Target: Rieske domain-containing protein from Sphingomonadaceae, possibly one domain of a longer chain: MKRYFPALPVSAFEGDCLRGVEVAGRQILIARVCGEFFGASNICPHAGSPLSMGRLAGTIVQCSLHGIRFRLSDGKVVGAAACGALPVYRTRVKDGIVEVEIPDSVLKKP
Starting template, an antibody Fv with heavy chain (H:) and light chain (L:), each numbered sequentially: VH: QVQLKESGPGLVAPSQSLSITCTVSGFSLSKAIGNWVRQPPEKGLEWLGMINIFGEAIYNSALKSRLSITKDNSKSQVFLKMNSLQTDDTARYYCAMSLSKDRFDYWGQGTLVTVSA VL: NIMMTQSPSSLAVSAGEKVTMSCKSSQSLYDEDEEENFLAWYQQKPGQSPKLLIYWASNRYSGVPDRFTGSGSGTDFTLTINSVQTEDLAVYYCHQSLNGRTFGGGTKLEIK

This is the structural model for those sequences.
């Protein structure tokens, strides 16, 4: 069973940054933070704005539209905003590629 | 159907460079990992390196200072360059394509390269 | 730096006989995230290019006869040919793709 999908080359990340990419029909956020990669939905749970257009501070991404902050390690909202958690996905590096695990339940959603 | 064909020089003098082209048909190169594998006469297979779907090369660490792998998706070609050839680089050179990271799905027929004065 | 060791280096059998050959790796080839062993088997007939037989240790590639069976996990793997045919004369290579890419030294199968 294939569970990890290629997302982006490691070389696409210069320093700590955010990149958006479509993987298996889903909009995925990949962040590099201090040499580690984090994966999440690129769709902000609040209003659907792409998180790749936002700001990264440590492992916290801030949505550009309403400023809601999410911790990339677990997807939890930082602060008092009434918003659902951000879906997060495991990542790894194989053969120079950042791969992301997308669960079958997510792949089957319309 | 899928075909991979290697085209190389046949005979190379010592200390010179080798260039081999793998031409792919019946298959989209942009969605595959390109690999180079060689086999000296009467010996086993040796993986040389690969070029991933994003165009980045990974090399066998023992040989990486002498190797360059590139590709041109629009021409459906993968290229191998190897510098500073010696007689023990005499081998049949294969290109092989991986549709998945765990295997080599398609192989060319290989091209013999002889390094001799 | 995963080393791959195949044994025996060669063997000869009569057609119809069962053959087993061994492949051992210096490190486990099991990827806990994918839940698969990154071990493949290739057949190379005289004068031909290698051909994929088995991937993920035990999965038969499309078009491969069911007399070919891969088994094992971790560091110990076996290729079995249940009833050898004359066209099975070849060298068989195992290959790991967990970290880098490494072929075993090969097992030569001859038919008496």
């Amino acid at each position: 069973m294939k569970r990890y999908f290629p997302a982006l080359p490691v070389s696409a990340f210069e320093g700590d940054c955010l990149r958006g990419v479509e993987v298996a029909g889903r909009q995925i956020l990949i962040a590099r933070v201090c040499g580690e990669f984090f994966g999440a939905s690129n769709i902000c749970p609040h209003a659907g704005s792409p998180l790749s257009m936002g700001r990264l501070a440590g492992t916290i991404v801030q949505c550009s539209l309403h400023g809601i902050r999410f911790r990339l390690s677990d997807g939890k909202v930082v602060g008092a905003a009434a918003c659902g958690a951000l879906p997060v996905y495991r990542t790894r590096v194989k053969d120079g590629i950042v791969e992301v695990e997308i669960p079958d339940s997510v792949l089957k959603k319309p | 159907q899928v075909q991979l064909k290697e085209s190389g020089p046949g005979l190379v003098a010592p200390s010179q460079s080798l260039s081999i082209t793998c031409t792919v048909s019946g298959f989209s190169l942009s969605k595959a990992i390109g690999n180079w594998v060689r086999q000296p006469p009467e010996k086993g297979l040796e993986w040389l390196g690969m070029i991933n779907i994003f165009g980045e090369a990974i090399y066998n660490s023992a040989l990486k200072s002498r190797l360059s792998i590139t590709k041109d998706n629009s021409k459906s070609q993968v290229f191998l360059k190897m510098n500073s050839l010696q007689t023990d680089d005499t081998a049949r050179y294969y290109c092989a394509m991986s549709l998945s990271k765990d295997r080599f799905d398609y192989w060319g027929q290989g091209t013999l390269v002889t390094v001799s004065a | 730096n995963i080393m791959m060791t195949q044994s025996p280096s060669s063997l000869a059998v009569s057609a119809g006989e069962k053959v087993t050959m061994s492949c051992k790796s210096s490190q486990s080839l099991y990827d806990e995230d994918e839940e698969e062993n990154f071990l493949a088997w290739y057949q190379q007939k005289p004068g031909q290019s290698p051909k994929l037989l088995i991937y993920w240790a035990s999965n038969r590639y499309s078009g491969v006869p069911d007399r070919f069976t891969g088994s094992g996990s971790g560091t110990d793997f076996t290729l079995t040919i249940n009833s050898v045919q004359t066209e099975d004369l070849a060298v068989y290579y195992c290959h790991q793709s967990l970290n880098g890419r490494t072929f075993g030294g090969g097992t030569k199968l001859e038919i008496k």
Every gain, loss and tie described here, like every structure, is a computed estimate and not a measurement.

Problem: Would the H:E56H variant, mutated in CDR-H2, bind the target better or worse than the template?

Solution: Worse, by a large predicted margin. In the template, H:E56 rests against target P9 and hydrogen-bonds to target S11. With histidine there, the model no longer places the binder reliably, so there are no new contacts to read. A plausible reason is that histidine does not replace the glutamate's hydrogen bond to the serine. The template keeps H:E56.

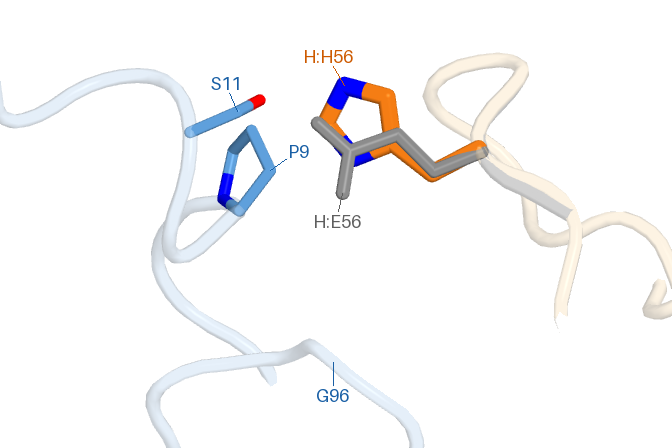
Close-up of H:E56H, laid onto the earlier design's pose, with target P9, S11 and G96; the old side chain is gray, the new one orange and the target's residues blue. Here and below, any dashes link polar atoms that lie close in one sampled model; only those that persist from model to model count as bonds in the text.

Problem: Would H:K101Q, in CDR-H3, strengthen how the binder grips the target?

Solution: No, predicted binding stays roughly where it was. H:K101 forms a salt bridge with target E99 and lies against target K94, but it also sits near target R92, which carries the same positive charge. H:Q101 still touches K94 and gains a hydrogen bond to target D95, while the salt bridge disappears. Losing an attraction and a repulsion together, with a new hydrogen bond in exchange, may explain the near tie. The mutation is not carried forward.

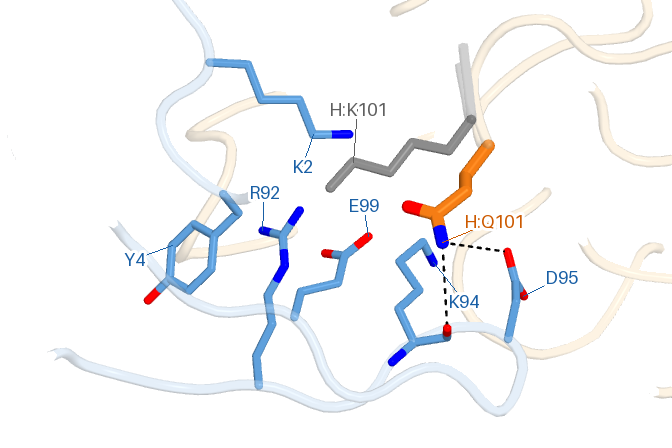
Close-up of H:K101Q with target K2, Y4, R92, K94, D95 and E99.

Problem: What is H:N52S/L:D31L, one mutation in CDR-H2 and one in CDR-L1, likely to do to binding?

Solution: Likely diminish it, and greatly. The side chain of H:N52 hydrogen-bonds to the backbone of target D95 and also touches target I97. L:D31 forms a salt bridge with target R92. The variant has no dependable predicted pose, so the fate of each contact is unknown. Leucine carries no charge to pair with R92, and serine is shorter than asparagine; either change could hurt, and this pair cannot say which matters more. The template is unchanged.

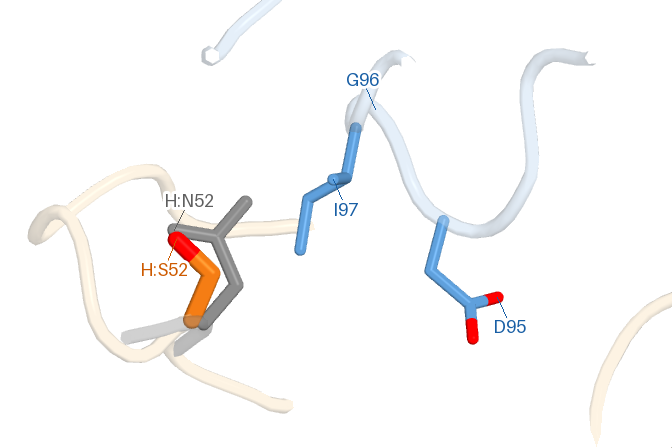
Close-up of H:N52S, laid onto the earlier design's pose, with target D95, G96 and I97.

Problem: Would H:F54P/L:S97G, in CDR-H2 and CDR-L3, be a step backward for this binder?

Solution: Yes, predicted binding worsens greatly. H:F54 covers a greasy stretch of the target, touching A7, L8, P9 and I97. L:S97 hydrogen-bonds to target K94 through its own backbone. The model finds no trustworthy placement for the variant. Proline offers much less nonpolar surface than phenylalanine, which is a likely part of the loss, but the glycine came along and its share is unresolved. Both mutations are dropped.

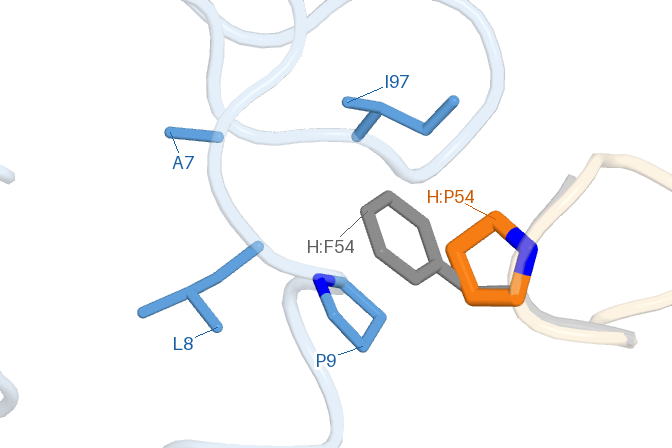
Close-up of H:F54P, laid onto the earlier design's pose, with target A7, L8, P9 and I97.

Problem: Would you expect H:I33K/L:S97T, in CDR-H1 and CDR-L3, to destabilise the binder–target complex?

Solution: No, the complex is predicted to be stabilised. H:I33 has no steady contact with the target, whereas H:K33 lies against target D95 and forms a salt bridge with it. L:T97 keeps the backbone hydrogen bond to target K94 that serine made. Elsewhere, L:D33 gains a hydrogen bond to target Y4, H:K101 lets go of R92, K94 and E99, and H:D102 comes close to the like-charged D95. The new pairing of opposite charges is a natural candidate for the gain, though the two mutations were not separated. Both enter the template.

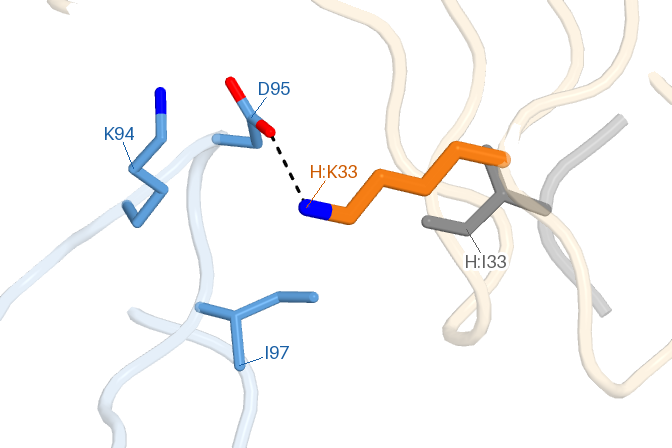
Close-up of H:I33K with target K94, D95 and I97.

Problem: Report the expected binding outcome of H:E56T/L:D31G, in CDR-H2 and CDR-L1, relative to the template.

Solution: Likely impaired. H:E56 gives up its hydrogen bond to target S11, and H:T56 makes only marginal contact with S11 and P9. L:D31 gives up its salt bridge with target R92, and L:G31, lacking a side chain, makes no steady contact. H:D102 picks up a salt bridge with target K94, which evidently does not make up the difference. Two polar contacts vanish together, so the blame cannot be divided. The template stands.

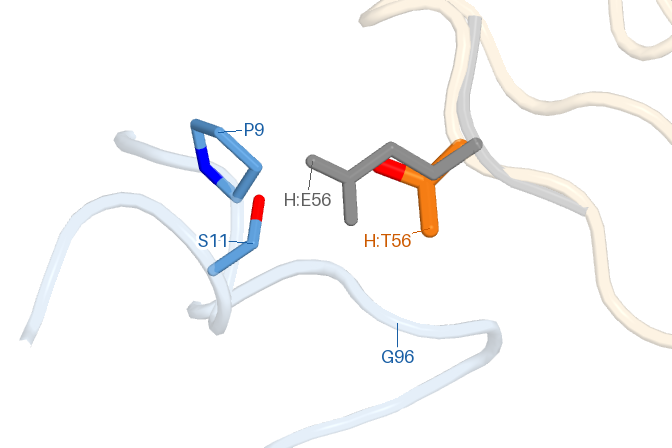
Close-up of H:E56T with target P9, S11 and G96.

Problem: Would the H:D102E variant, mutated in CDR-H3, bind the target better or worse than the template?

Solution: Better, according to the prediction. In the template, H:D102 lies against target K94 without forming a salt bridge, and it sits near the like-charged target D95. H:E102 does form the salt bridge with K94, while the unfavorable closeness to D95 remains. The added attraction between opposite charges probably accounts for the gain. H:E102 joins the template.

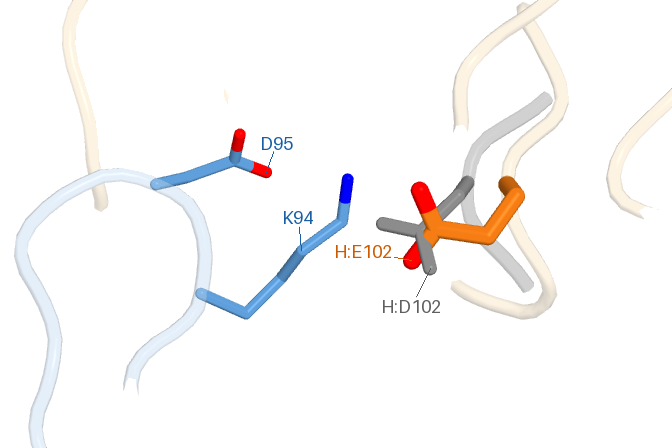
Close-up of H:D102E with target K94 and D95.

Problem: Would L:E34T/L:R101L, in CDR-L1 and CDR-L3, strengthen how the binder grips the target?

Solution: No, it is predicted to weaken the grip severely. L:E34 forms a salt bridge with target R92, and L:R101 forms one with target D95 despite sitting near the like-charged K94. Threonine and leucine are both uncharged, so neither can restore its salt bridge. That is a reasonable explanation, but the variant has no reliable pose to confirm it, and the two losses are not told apart. The template keeps both original residues.

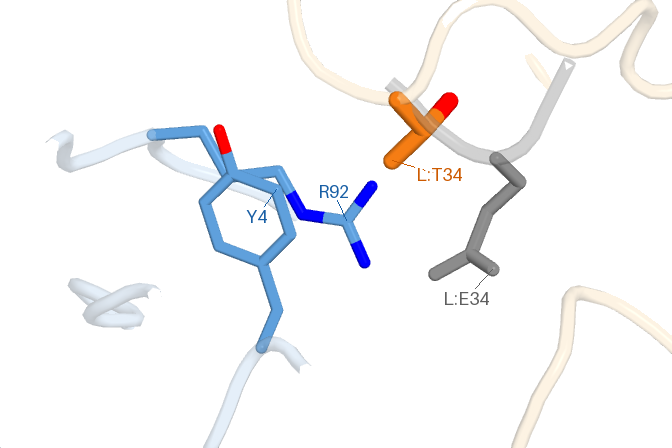
Close-up of L:E34T with target Y4 and R92.

Problem: What is H:F54Y/L:D33R, in CDR-H2 and CDR-L1, likely to do to binding?

Solution: Likely diminish it, again by a large margin. H:F54 still covers target A7, L8, P9 and I97. L:D33 hydrogen-bonds to target Y4 and touches both Y4 and R92. No confident placement emerges for the variant. Arginine at L:33 would bring positive charge toward the positive R92, a likely source of trouble, while tyrosine adds a polar hydroxyl to a nonpolar contact. How much each contributes is unknown. Neither is kept.

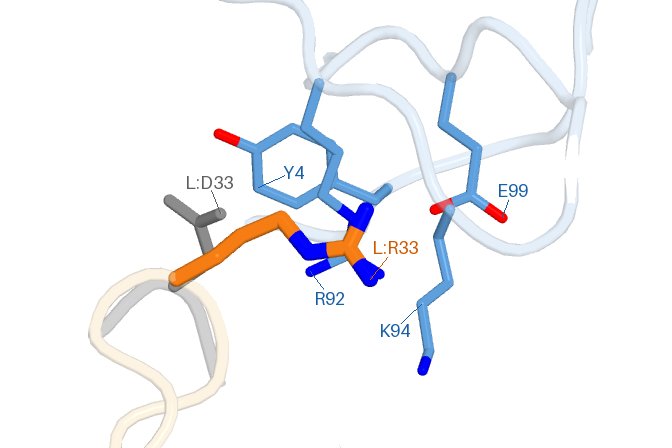
Close-up of L:D33R, laid onto the earlier design's pose, with target Y4, R92, K94 and E99.

Problem: Would L:F38D, in CDR-L1, be a step backward for this binder?

Solution: Yes, predicted binding worsens. L:F38 makes only slight contact with target K94, and L:D38 makes none that is steady, even though an acid might seem a good partner for a lysine. The surroundings shift too: H:E102 loses its salt bridge with K94 and L:T97 its backbone hydrogen bond there, while L:D31 gains a salt bridge with K94. The loss of those two contacts may outweigh the one gained. L:F38 remains in the template.

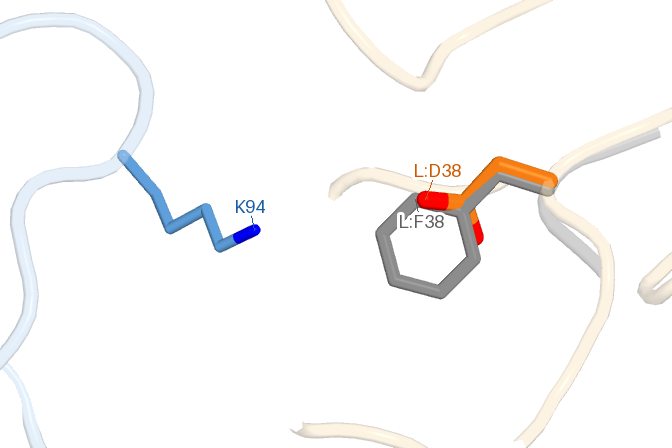
Close-up of L:F38D with target K94.

Problem: Would you expect H:M50H, in CDR-H2, to destabilise the binder–target complex?

Solution: Yes, the complex is predicted to be strongly destabilised. H:M50 lies against target D95. Once histidine replaces it, the model cannot settle on a pose, so the contacts do not show what fails. One possibility is that the more polar ring suits this spot less well than methionine's flexible, nonpolar chain. The template retains H:M50.

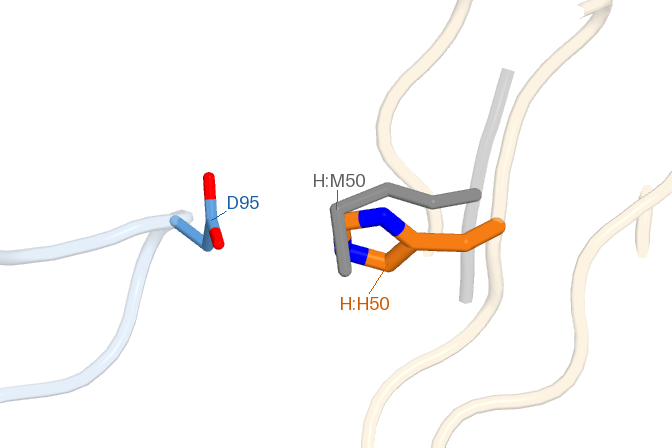
Close-up of H:M50H with target D95.

Problem: Report the expected binding outcome of H:S100D, in CDR-H3, relative to the template.

Solution: Likely comparable. Neither H:S100 nor H:D100 has a steady contact with the target, so a new charge here has no close partner to attract or repel. That fits the predicted tie. The template keeps serine.

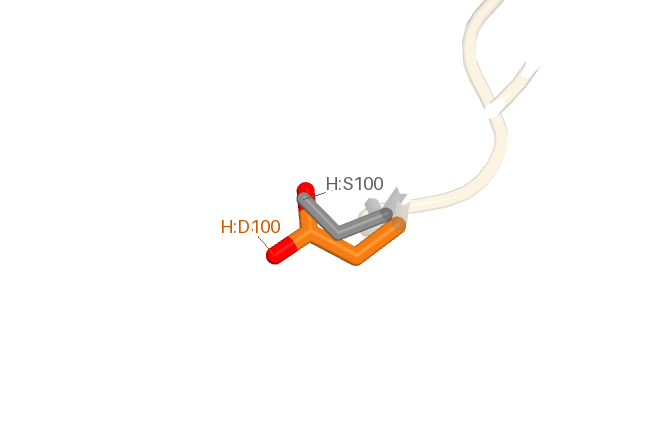
Close-up of H:S100D, where no target residue is close enough to be drawn.

Problem: Would the H:E56H/L:R101Y variant, mutated in CDR-H2 and CDR-L3, bind the target better or worse than the template?

Solution: Worse, in the model's estimate. H:H56 has no steady contact, so the hydrogen bond from H:E56 to target S11 is gone. L:Y101 still touches target D95 and hydrogen-bonds to it, but it cannot supply the salt bridge that L:R101 made. H:E102 also loses its salt bridge with target K94. H:E56H was already predicted to be harmful alone, in the starting template, so L:R101Y cannot be judged from this pair. Neither mutation is adopted.

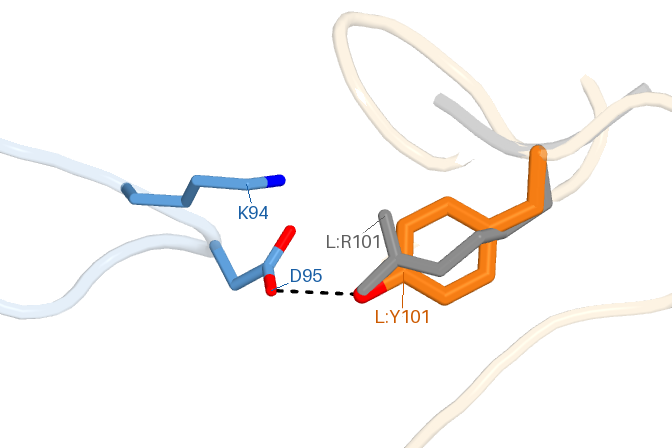
Close-up of L:R101Y with target K94 and D95.

Problem: Would H:S100D/L:E34Y, in CDR-H3 and CDR-L1, strengthen how the binder grips the target?

Solution: Yes, it is predicted to strengthen binding. L:E34 forms a salt bridge with target R92; L:Y34 trades it for contact with both R92 and target Y4. H:D100 still touches nothing steadily, and H:E102 now also lies against target K94. Since H:S100D alone was neutral in this same template, L:E34Y probably brings most of the gain, perhaps through its broad aromatic surface, though a joint effect is possible. Both mutations are carried forward.

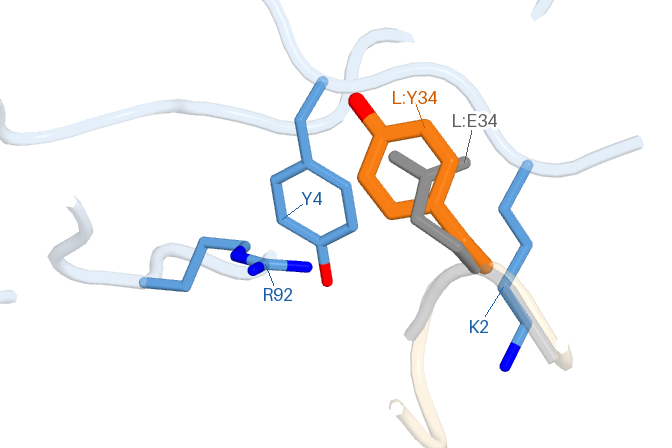
Close-up of L:E34Y with target K2, Y4 and R92.

Problem: What is H:E102D, in CDR-H3, likely to do to binding?

Solution: Likely enhance it. H:D102 keeps the salt bridge with target K94 and remains near the like-charged D95, losing only the additional contact with K94. These contacts do not explain the improvement. Glutamate was favored over aspartate here earlier, before H:D100 and L:Y34 were present, so the preferred length appears to depend on the surroundings. H:D102 enters the template.

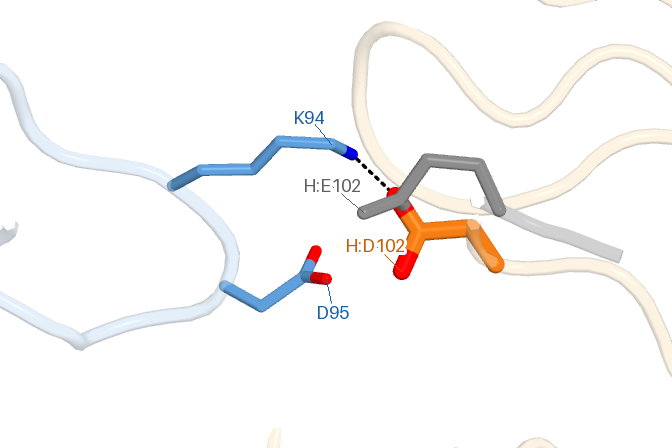
Close-up of H:E102D with target K94 and D95.

This last variant is the overall best, predicted to bind far better than the starting design. It differs from the start by H:I33K, H:S100D, L:E34Y and L:S97T, with H:102 back to aspartate.

Final design: VH: QVQLKESGPGLVAPSQSLSITCTVSGFSLSKAKGNWVRQPPEKGLEWLGMINIFGEAIYNSALKSRLSITKDNSKSQVFLKMNSLQTDDTARYYCAMSLDKDRFDYWGQGTLVTVSA VL: NIMMTQSPSSLAVSAGEKVTMSCKSSQSLYDEDYEENFLAWYQQKPGQSPKLLIYWASNRYSGVPDRFTGSGSGTDFTLTINSVQTEDLAVYYCHQTLNGRTFGGGTKLEIK

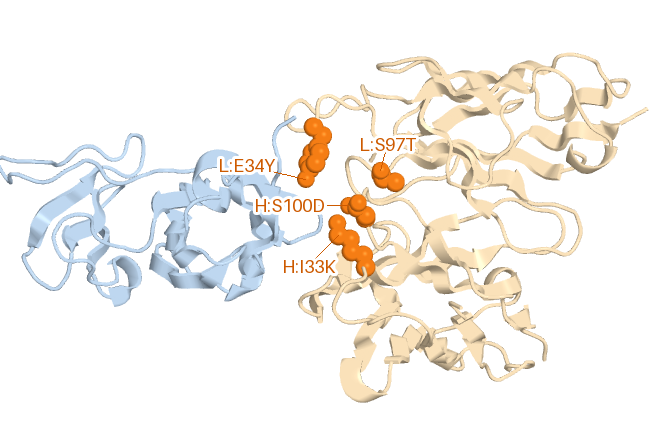
The whole final complex, with the target pale blue, the binder pale orange and the side chains that differ from the start shown as orange spheres.

What does this target want from a binder? The predictions favor positive charge facing target D95, from H:K33 and L:R101, although both positions were tested only in pairs. They favor keeping H:M50 against D95 and H:E56 bonded to S11; histidine alone was costly at either. An acid at H:102 suits K94, with its best length depending on its neighbors. Near R92, L:Y34 works well beside the acids L:D31 and L:D33, and adding positive charge there looks risky. H:F54 should probably stay a large nonpolar ring over A7, L8, P9 and I97, and H:N52 should probably keep its bond to the D95 backbone, though their replacements were never tested alone. L:F38 is better left aromatic than made acidic. H:K101 tolerates glutamine, and H:100, which touches nothing, offers little to gain by itself.